Biochemist: The target is a DUF309 domain-containing protein from Halobacteria, with this sequence: MDSNSTVDDEHGQTERESELAEDFGAHLRAGAAIYNAGEFHAAHDAWESVWLDLKDGPDRELLNGLIQFTAAVYHADQRNWAGTTGLARSGQEYLSGLGSTHRAVSLDPLRGYLTALERDPARIEREPPVGIVVAGERVRLGELPFGAIAIAARVLTEEHGGDRALIDRAIEYGRADLEAGQATSPFVTLLVDIFRSDGVERDTARQRLSDHVRRRTTQESDVKGLFE

The starting design is an 87-residue minibinder: GDDEIAMLEFLVGHMKRSVARIRAAVRDPAQRAELERLARRVDAIEERVEAAKRGTPTDDDYEATFAESYDVLARLKELGRRVYAQQ

A model of the two together, with the target as the first chain:
């Protein structure tokens, strides 16, 4: 691709900036929910895709701080004490210029935990790490808006493995159901179930999702009885 | 320092997982060759990280390694999108 920075700069840049603003909140919440579910390694993927496109400033420092925070917790969980201490210190640095909240994320509890983790990395073995709170609520996978559920599902599929095509199709059908005015969708429910479950329960939820996708695909072929 | 090394190890884990998943799915020889070129870049990054544990890398050395890591991750994401769309 040439430097296509010459492409419709006013149009493309304005539309992209609006899209990035709308995406920021969904990615922020997806990463928070992933982390709060105990997926310390996977969480950064949700934030990183937005972070790479941000200009220097408080939003970029927030996401850097969150990435360092979750990486510190991950390494503590893996008993990498030196890495934990280093990341806890750098996380505090990234968050140092922000107030008590930024983008509705409560930062003081995170700062307190980073300080404690820097002093005693092994503390994670005695008590669970602090959760991430956005707009006064601990963010959970099952309570995310659909856009954030889609982000989380894709991140977690990459982290754990699985049928990416199935997940992408389920996201499209779930979106279609909600856009048609349905209050709920089996695709959305099953996506959340897969990522809140493990072992046999996860396999069962994945099979049910696969069955739903297959049936919906057949229905949309619109064979009108005449073809079958 | 310890923080950069820990973060780079974090990213190498992501890259290796992505390579393994694409490798299991890819069928087209040209895409497989693209994947293996990316896998060699991941190996080179991992070697840089291991060397950094033994030496005293400059800030510029870390910046270059992070930049390489993020470029490889972006290319793996793009390749994966193409490979999985052919499933």
């Amino acid at each position: 691709m040439d430097s296509n920075s010459t492409v419709d700069d006013e149009h493309g840049q304005t539309e992209r900036e609006s899209e990035l603003a709308e995406d920021f909140g969904a990615h922020l919440r997806a990463g928070a929910a992933i982390y709060n579910a105990g997926e310390f390694h996977a969480a950064h993927d949700a934030w990183e895709s937005v972070w790479l496109d941000l200009k220097d400033g408080p939003d970029r420092e927030l996401l850097n701080g969150l990435i360092q925070f979750t990486a510190a917790v991950y390494h503590a969980d893996q008993r990498n004490w030196a890495g934990t201490t280093g990341l806890a210190r750098s996380g505090q640095e990234y968050l140092s210029g922000l107030g008590s909240t930024h983008r509705a994320v409560s930062l003081d509890p995170l700062r307190g935990y980073l300080t404690a983790l820097e002093r005693d990395p092994a503390r994670i073995e005695r008590e669970p790490p602090v959760g991430i709170v956005v707009a006064g609520e601990r963010v959970r996978l099952g309570e995310l808006p659909f856009g954030a559920i889609a982000i989380a599902a894709r991140v977690l599929t990459e982290e754990h493995g699985g049928d990416r095509a199935l997940i992408d199709r389920a996201i499209e059908y779930g979106r279609a159901d909600l856009e048609a005015g349905q209050a709920t969708s089996p695709f959305v429910t099953l996506l959340v179930d897969i990522f809140r479950s493990d072992g046999v329960e996860r396999d069962t939820a994945r099979q049910r999702l696969s069955d739903h996708v297959r049936r919906r695909t057949t229905q949309e072929s619109d064979v009108k009885g005449l073809f079958e | 320092g310890d923080d950069e090394i820990a973060m780079l190890e974090f990213l190498v884990g992501h890259m290796k997982r992505s390579v393994a998943r694409i490798r299991a799915a890819v069928r087209d020889p040209a895409q497989r060759a693209e994947l293996e070129r990316l896998a060699r870049r991941v190996d080179a990054i991992e070697e840089r990280v291991e060397a950094a544990k033994r030496g005293t890398p400059t800030d510029d050395d870390y910046e270059a390694t992070f930049a390489e890591s993020y470029d490889v991750l972006a290319r793996l994401k793009e390749l994966g999108r193409r490979v999985y769309a052919q499933q």

Structural biologist: Every structure and outcome we discuss is a prediction, with no binding measurement behind it.

Biochemist: What happens with Tyr62Phe, in the binder's third helix?

Structural biologist: The calculation is essentially indifferent. The mutation removes a hydroxyl and keeps the ring, and neither residue makes lasting contact with the target. The starting design remains the incumbent, the best so far and the one on which the next variant is built.

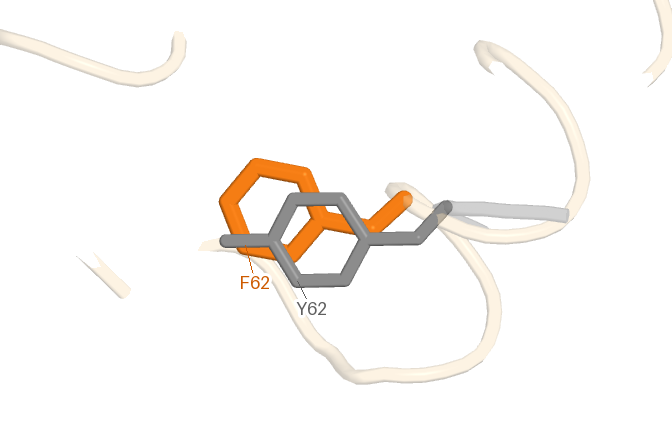
Tyr62Phe, with the old side chain in gray and the new in orange; target residues, blue in these close-ups, are too distant to appear here. Each close-up shows one of several predicted models, with close polar atoms joined by dashes; the text follows the consensus of the predictions, so the two can differ.

Biochemist: And Asp3Ile, near the start of the first helix?

Structural biologist: It is strongly disfavored. The binder's Asp3 rests against target Gly86 and Leu87, whereas the variant cannot be placed reliably on the target. Aspartate often stabilizes the start of a helix, so a hydrophobic replacement may forfeit that benefit.

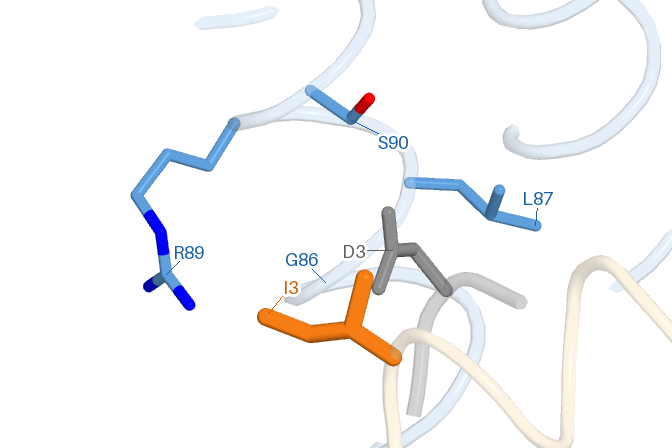
Asp3Ile beside target Gly86, Leu87, Arg89 and Ser90.

Biochemist: What about its neighbor, with Asp2Arg?

Structural biologist: The calculation heavily disfavors that too. Binder Asp2 lies against target Ala82, and with arginine no dependable binding arrangement emerges. A long, positive side chain may be unwelcome at a helix's amino end, which already carries a partial positive charge.

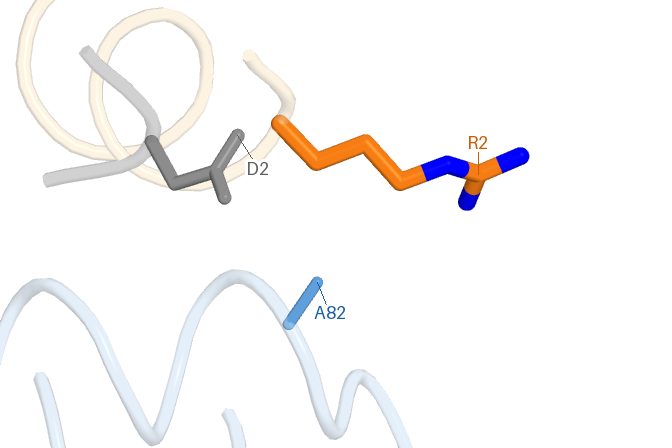
Asp2Arg with target Ala82.

Biochemist: How does Phe10Leu fare, further along that helix?

Structural biologist: It is disfavored by a wide margin. The binder's Phe10 nestles among target His41, His44, Ala71 and Tyr74, and its backbone hydrogen-bonds to His41. With leucine, the modelled complex becomes uncertain. I infer that hydrophobicity alone is insufficient, and that this ring-lined site suits a broad, flat side chain.

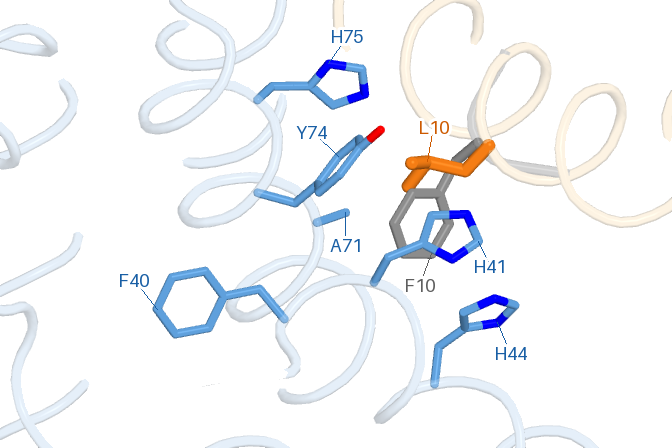
Phe10Leu, overlaid on the earlier design's pose, among target Phe40, His41, His44, Ala71, Tyr74 and His75.

Biochemist: What does Ala64Glu do in the third helix?

Structural biologist: It comes out about level, so the starting design stays. Neither alanine nor glutamate engages the target consistently. Elsewhere, binder Arg17 gains contact with target His41, while binder His14 loses its hydrogen bond to target Asp45, with no clear net effect.

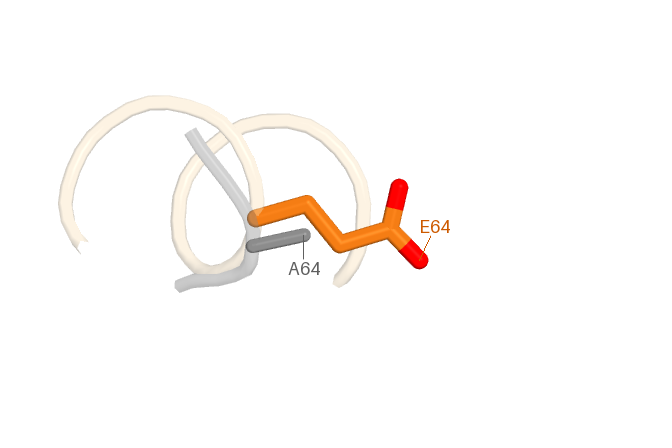
Ala64Glu, with no target residue near enough to show.

Biochemist: Back in the first helix, how about Asp3Met?

Structural biologist: That is disfavored, though less severely than isoleucine. Methionine keeps the contacts with target Gly86 and Leu87 and adds Ser90, and binder Leu73 now meets target Glu48. The extra contact brings no overall gain. Both replacements lose the negative charge, and methionine may do less harm because it suits a helix better than beta-branched isoleucine.

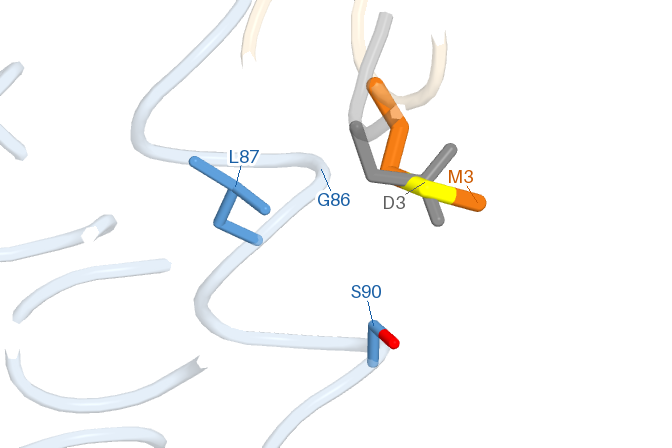
Asp3Met next to target Gly86, Leu87 and Ser90.

Biochemist: And Ala6Leu, one turn along?

Structural biologist: The calculation strongly disfavors it. Binder Ala6 sits against target His75, Gly83 and Leu87, with a hydrogen bond from its backbone to His75. The leucine variant has no trustworthy placement. The helices probably approach so closely here that a methyl group fits and leucine does not.

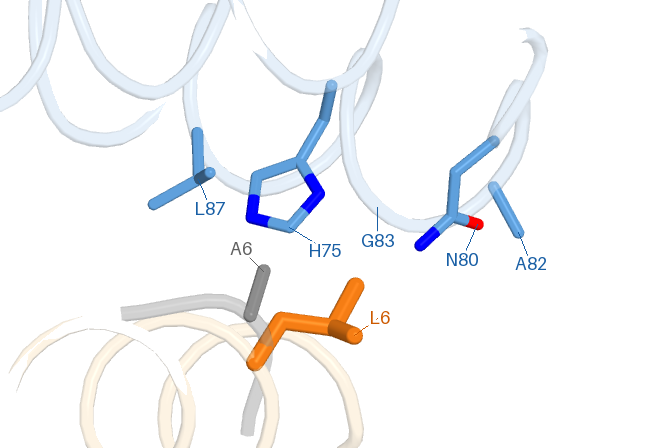
Ala6Leu with target His75, Asn80, Ala82, Gly83 and Leu87.

Biochemist: What comes of Gly13Ala, also in the first helix?

Structural biologist: It is favored and becomes the incumbent. Glycine has no persistent target contact, while alanine just grazes target His41 and Tyr74. Binder His14 loses its hydrogen bond to target Asp45. With so little new contact, the benefit may come largely from replacing flexible glycine with a good helix former.

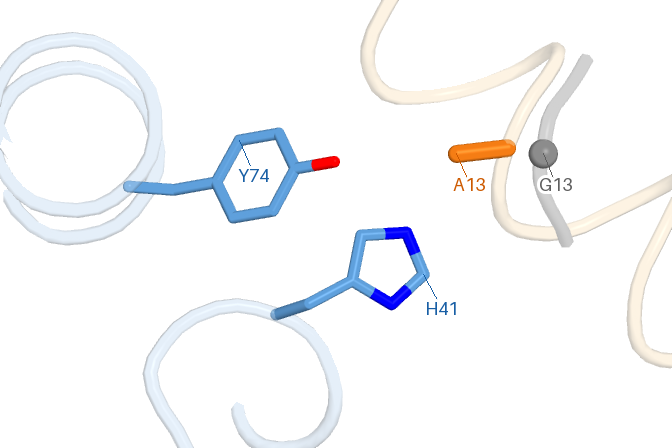
Gly13Ala near target His41 and Tyr74.

Biochemist: With Ala13 carried forward, what about Arg21Leu, later in the same helix?

Structural biologist: That variant is sharply disfavored. In the incumbent, Arg21 leans on Gly161 in a target loop; with leucine, the binder's position is unresolved. Target Glu158 and Glu159 lie nearby, so a long, positive side chain plausibly suits this acidic stretch better than a hydrophobic one.

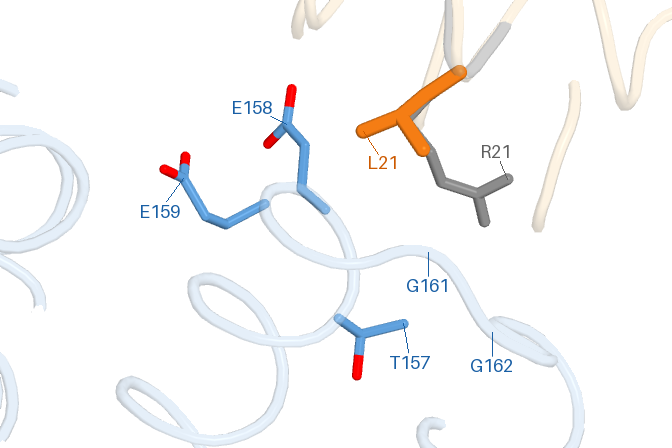
Arg21Leu, overlaid on the earlier design's pose, with target Thr157, Glu158, Glu159, Gly161 and Gly162.

Biochemist: How does Tyr70Ala do, in the third helix?

Structural biologist: The calculation disfavors it greatly. The binder's Tyr70 lies across target Glu48, Trp51 and Leu52, and trimming it to alanine leaves no convincing complex. The large ring probably anchors this helix on a surface that a methyl group cannot cover.

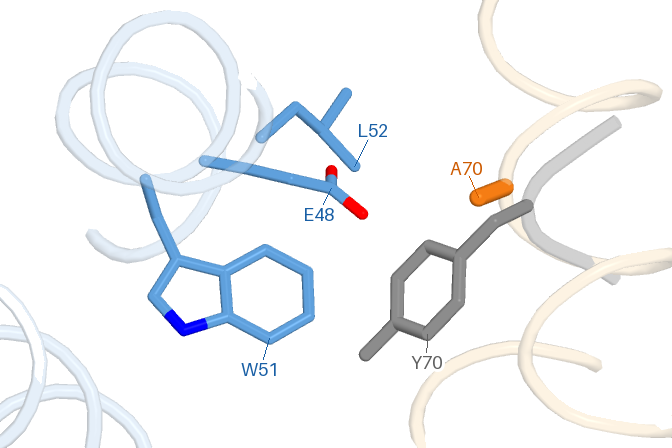
Tyr70Ala alongside target Glu48, Trp51 and Leu52.

Biochemist: And Val49Thr, in the second helix?

Structural biologist: This one is favored, so Thr49 joins Ala13 in the incumbent. Threonine has much the same shape as valine, with a hydroxyl replacing a methyl. Neither is in stable contact with the target, so the contacts do not explain the gain.

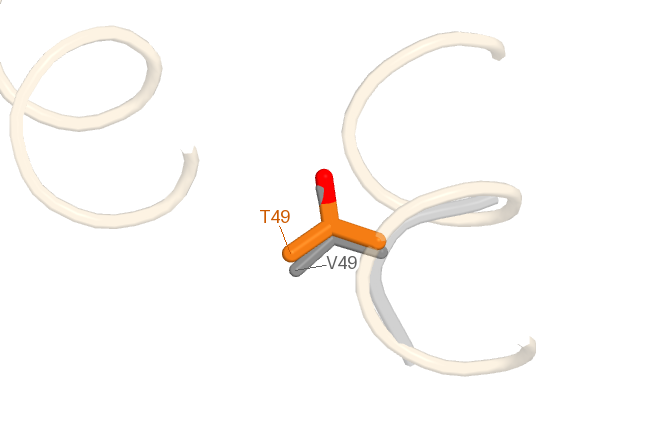
Val49Thr, with no target residue close enough to be drawn.

Biochemist: What is the effect of Glu9Lys, in the first helix?

Structural biologist: It is heavily disfavored. The incumbent's Glu9 hydrogen-bonds to Asn80 in a target loop, and the lysine variant finds no reliable fit. Glutamate accepts hydrogen bonds whereas lysine's side chain donates them, so either that switch or the reversed charge could be responsible.

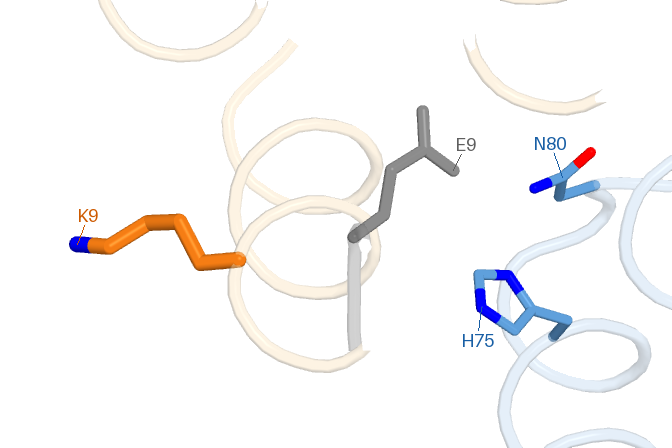
Glu9Lys with target His75 and Asn80.

Biochemist: What about His14Tyr, on the same helix?

Structural biologist: The calculation favors it, and the incumbent now carries Tyr14 too. Histidine touches target His41, His44 and Asp45 and hydrogen-bonds to His44; tyrosine keeps only the His41 and Asp45 contacts. Elsewhere, binder Met7 gains packing with target Gln68 and Ala71, and binder Phe10 with target Phe40.

In exchange, binder Ala13 eases off target His41, binder Arg17 stops packing against target Glu159, and binder Arg21 loses a hydrogen bond to the backbone of target His160. The larger ring may shift the helix so that its hydrophobic residues seat better.

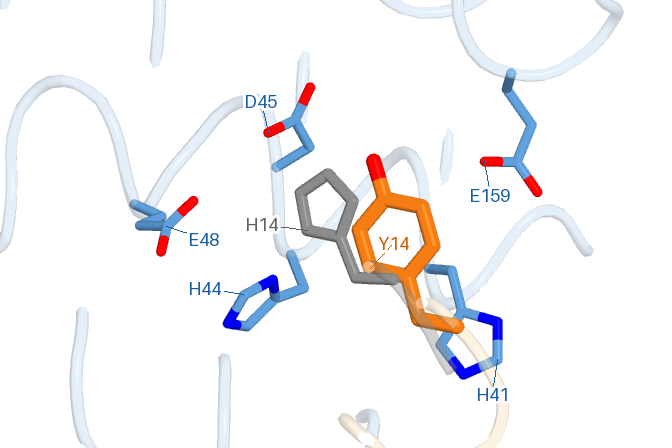
His14Tyr among target His41, His44, Asp45, Glu48 and Glu159.

Biochemist: And next door, Ala13Lys?

Structural biologist: It is disfavored by a large margin. Alanine only brushes target His41 and Tyr74, and with lysine the prediction offers no credible arrangement. Taken with the glycine comparison, this suggests that the site accepts a methyl group but not a long, charged chain.

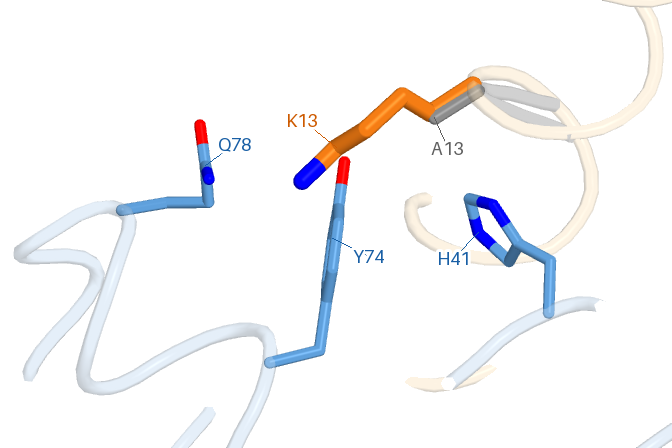
Ala13Lys, overlaid on the earlier design's pose, near target His41, Tyr74 and Gln78.

Biochemist: How does Tyr14Lys compare with the incumbent?

Structural biologist: The calculation strongly disfavors it. Like tyrosine, lysine contacts target His41 and Asp45, and it adds a hydrogen bond to the His41 backbone and salt bridges to target Asp45 and Glu159. However, binder Phe10 loses touch with target Phe40. Histidine and tyrosine both offer a ring here, and the salt bridges may not repay losing it and stripping water from a charged group.

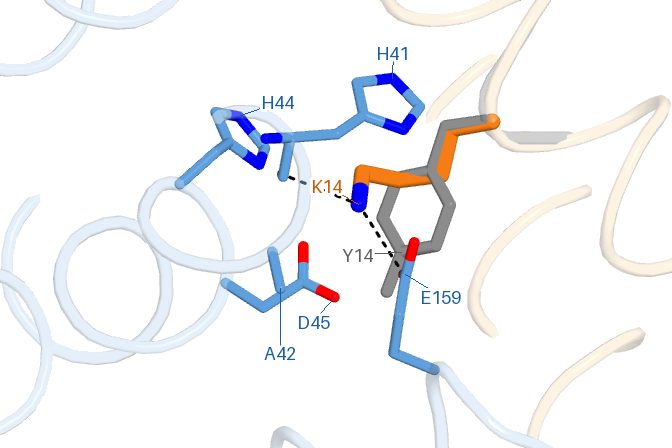
Tyr14Lys with target His41, Ala42, His44, Asp45 and Glu159.

Biochemist: What happens with Tyr70Lys, in the third helix?

Structural biologist: That is also greatly disfavored. The incumbent's Tyr70 covers target His44, Glu48 and Trp51, while lysine retains only Trp51. Binder Tyr14 picks up target His44, but binder Phe10 parts from target Phe40, and binder Lys77 loses its salt bridge to target Glu48. As with alanine, the likely problem is the missing aromatic surface.

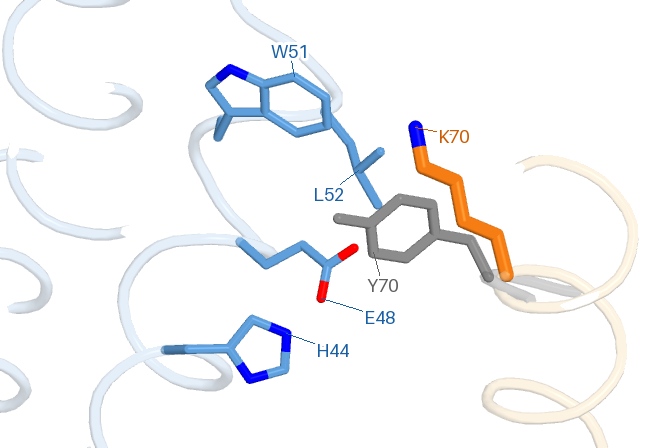
Tyr70Lys beside target His44, Glu48, Trp51 and Leu52.

Biochemist: Which design comes out best overall?

Structural biologist: The one carrying Gly13Ala, Val49Thr and His14Tyr, which the calculation strongly favors over the start and models with a confident interface: GDDEIAMLEFLVAYMKRSVARIRAAVRDPAQRAELERLARRVDAIEERTEAAKRGTPTDDDYEATFAESYDVLARLKELGRRVYAQQ

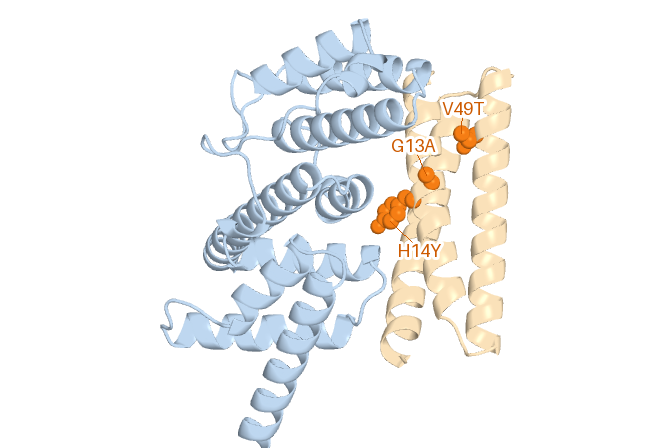
The whole final complex, with the target in pale blue, the binder in pale orange and the side chains from Gly13Ala, His14Tyr and Val49Thr as orange spheres.

Biochemist: So what does this target want from a binder?

Structural biologist: The predictions favor a closely fitting first helix that mixes rings with small residues. Binder Phe10 fills the site around target His41, His44 and Tyr74, and binder Tyr14 lies against target His41 and Asp45. Alanine is preferred at binder positions 6 and 13. Binder Met7 adds hydrophobic packing, though no variant tests it. From the third helix, Tyr70 supplies another ring against target Trp51.

Around that center, they favor keeping the binder's charged residues: Asp2 and Asp3 at the helix start, Glu9 facing target Asn80, and Arg21, which in the final model joins Arg17 in pairing with target Glu159. Binder Lys77 and Arg81 also form salt bridges with target acids, though their importance is untested. Away from the interface, threonine is preferred to valine at binder position 49, for no evident reason.

The predictions argue against bulk at binder positions 6 and 13, against reversing or removing the charges at 2, 3, 9 and 21, and against giving up the rings at 10, 14 and 70, even when the replacement offers new salt bridges.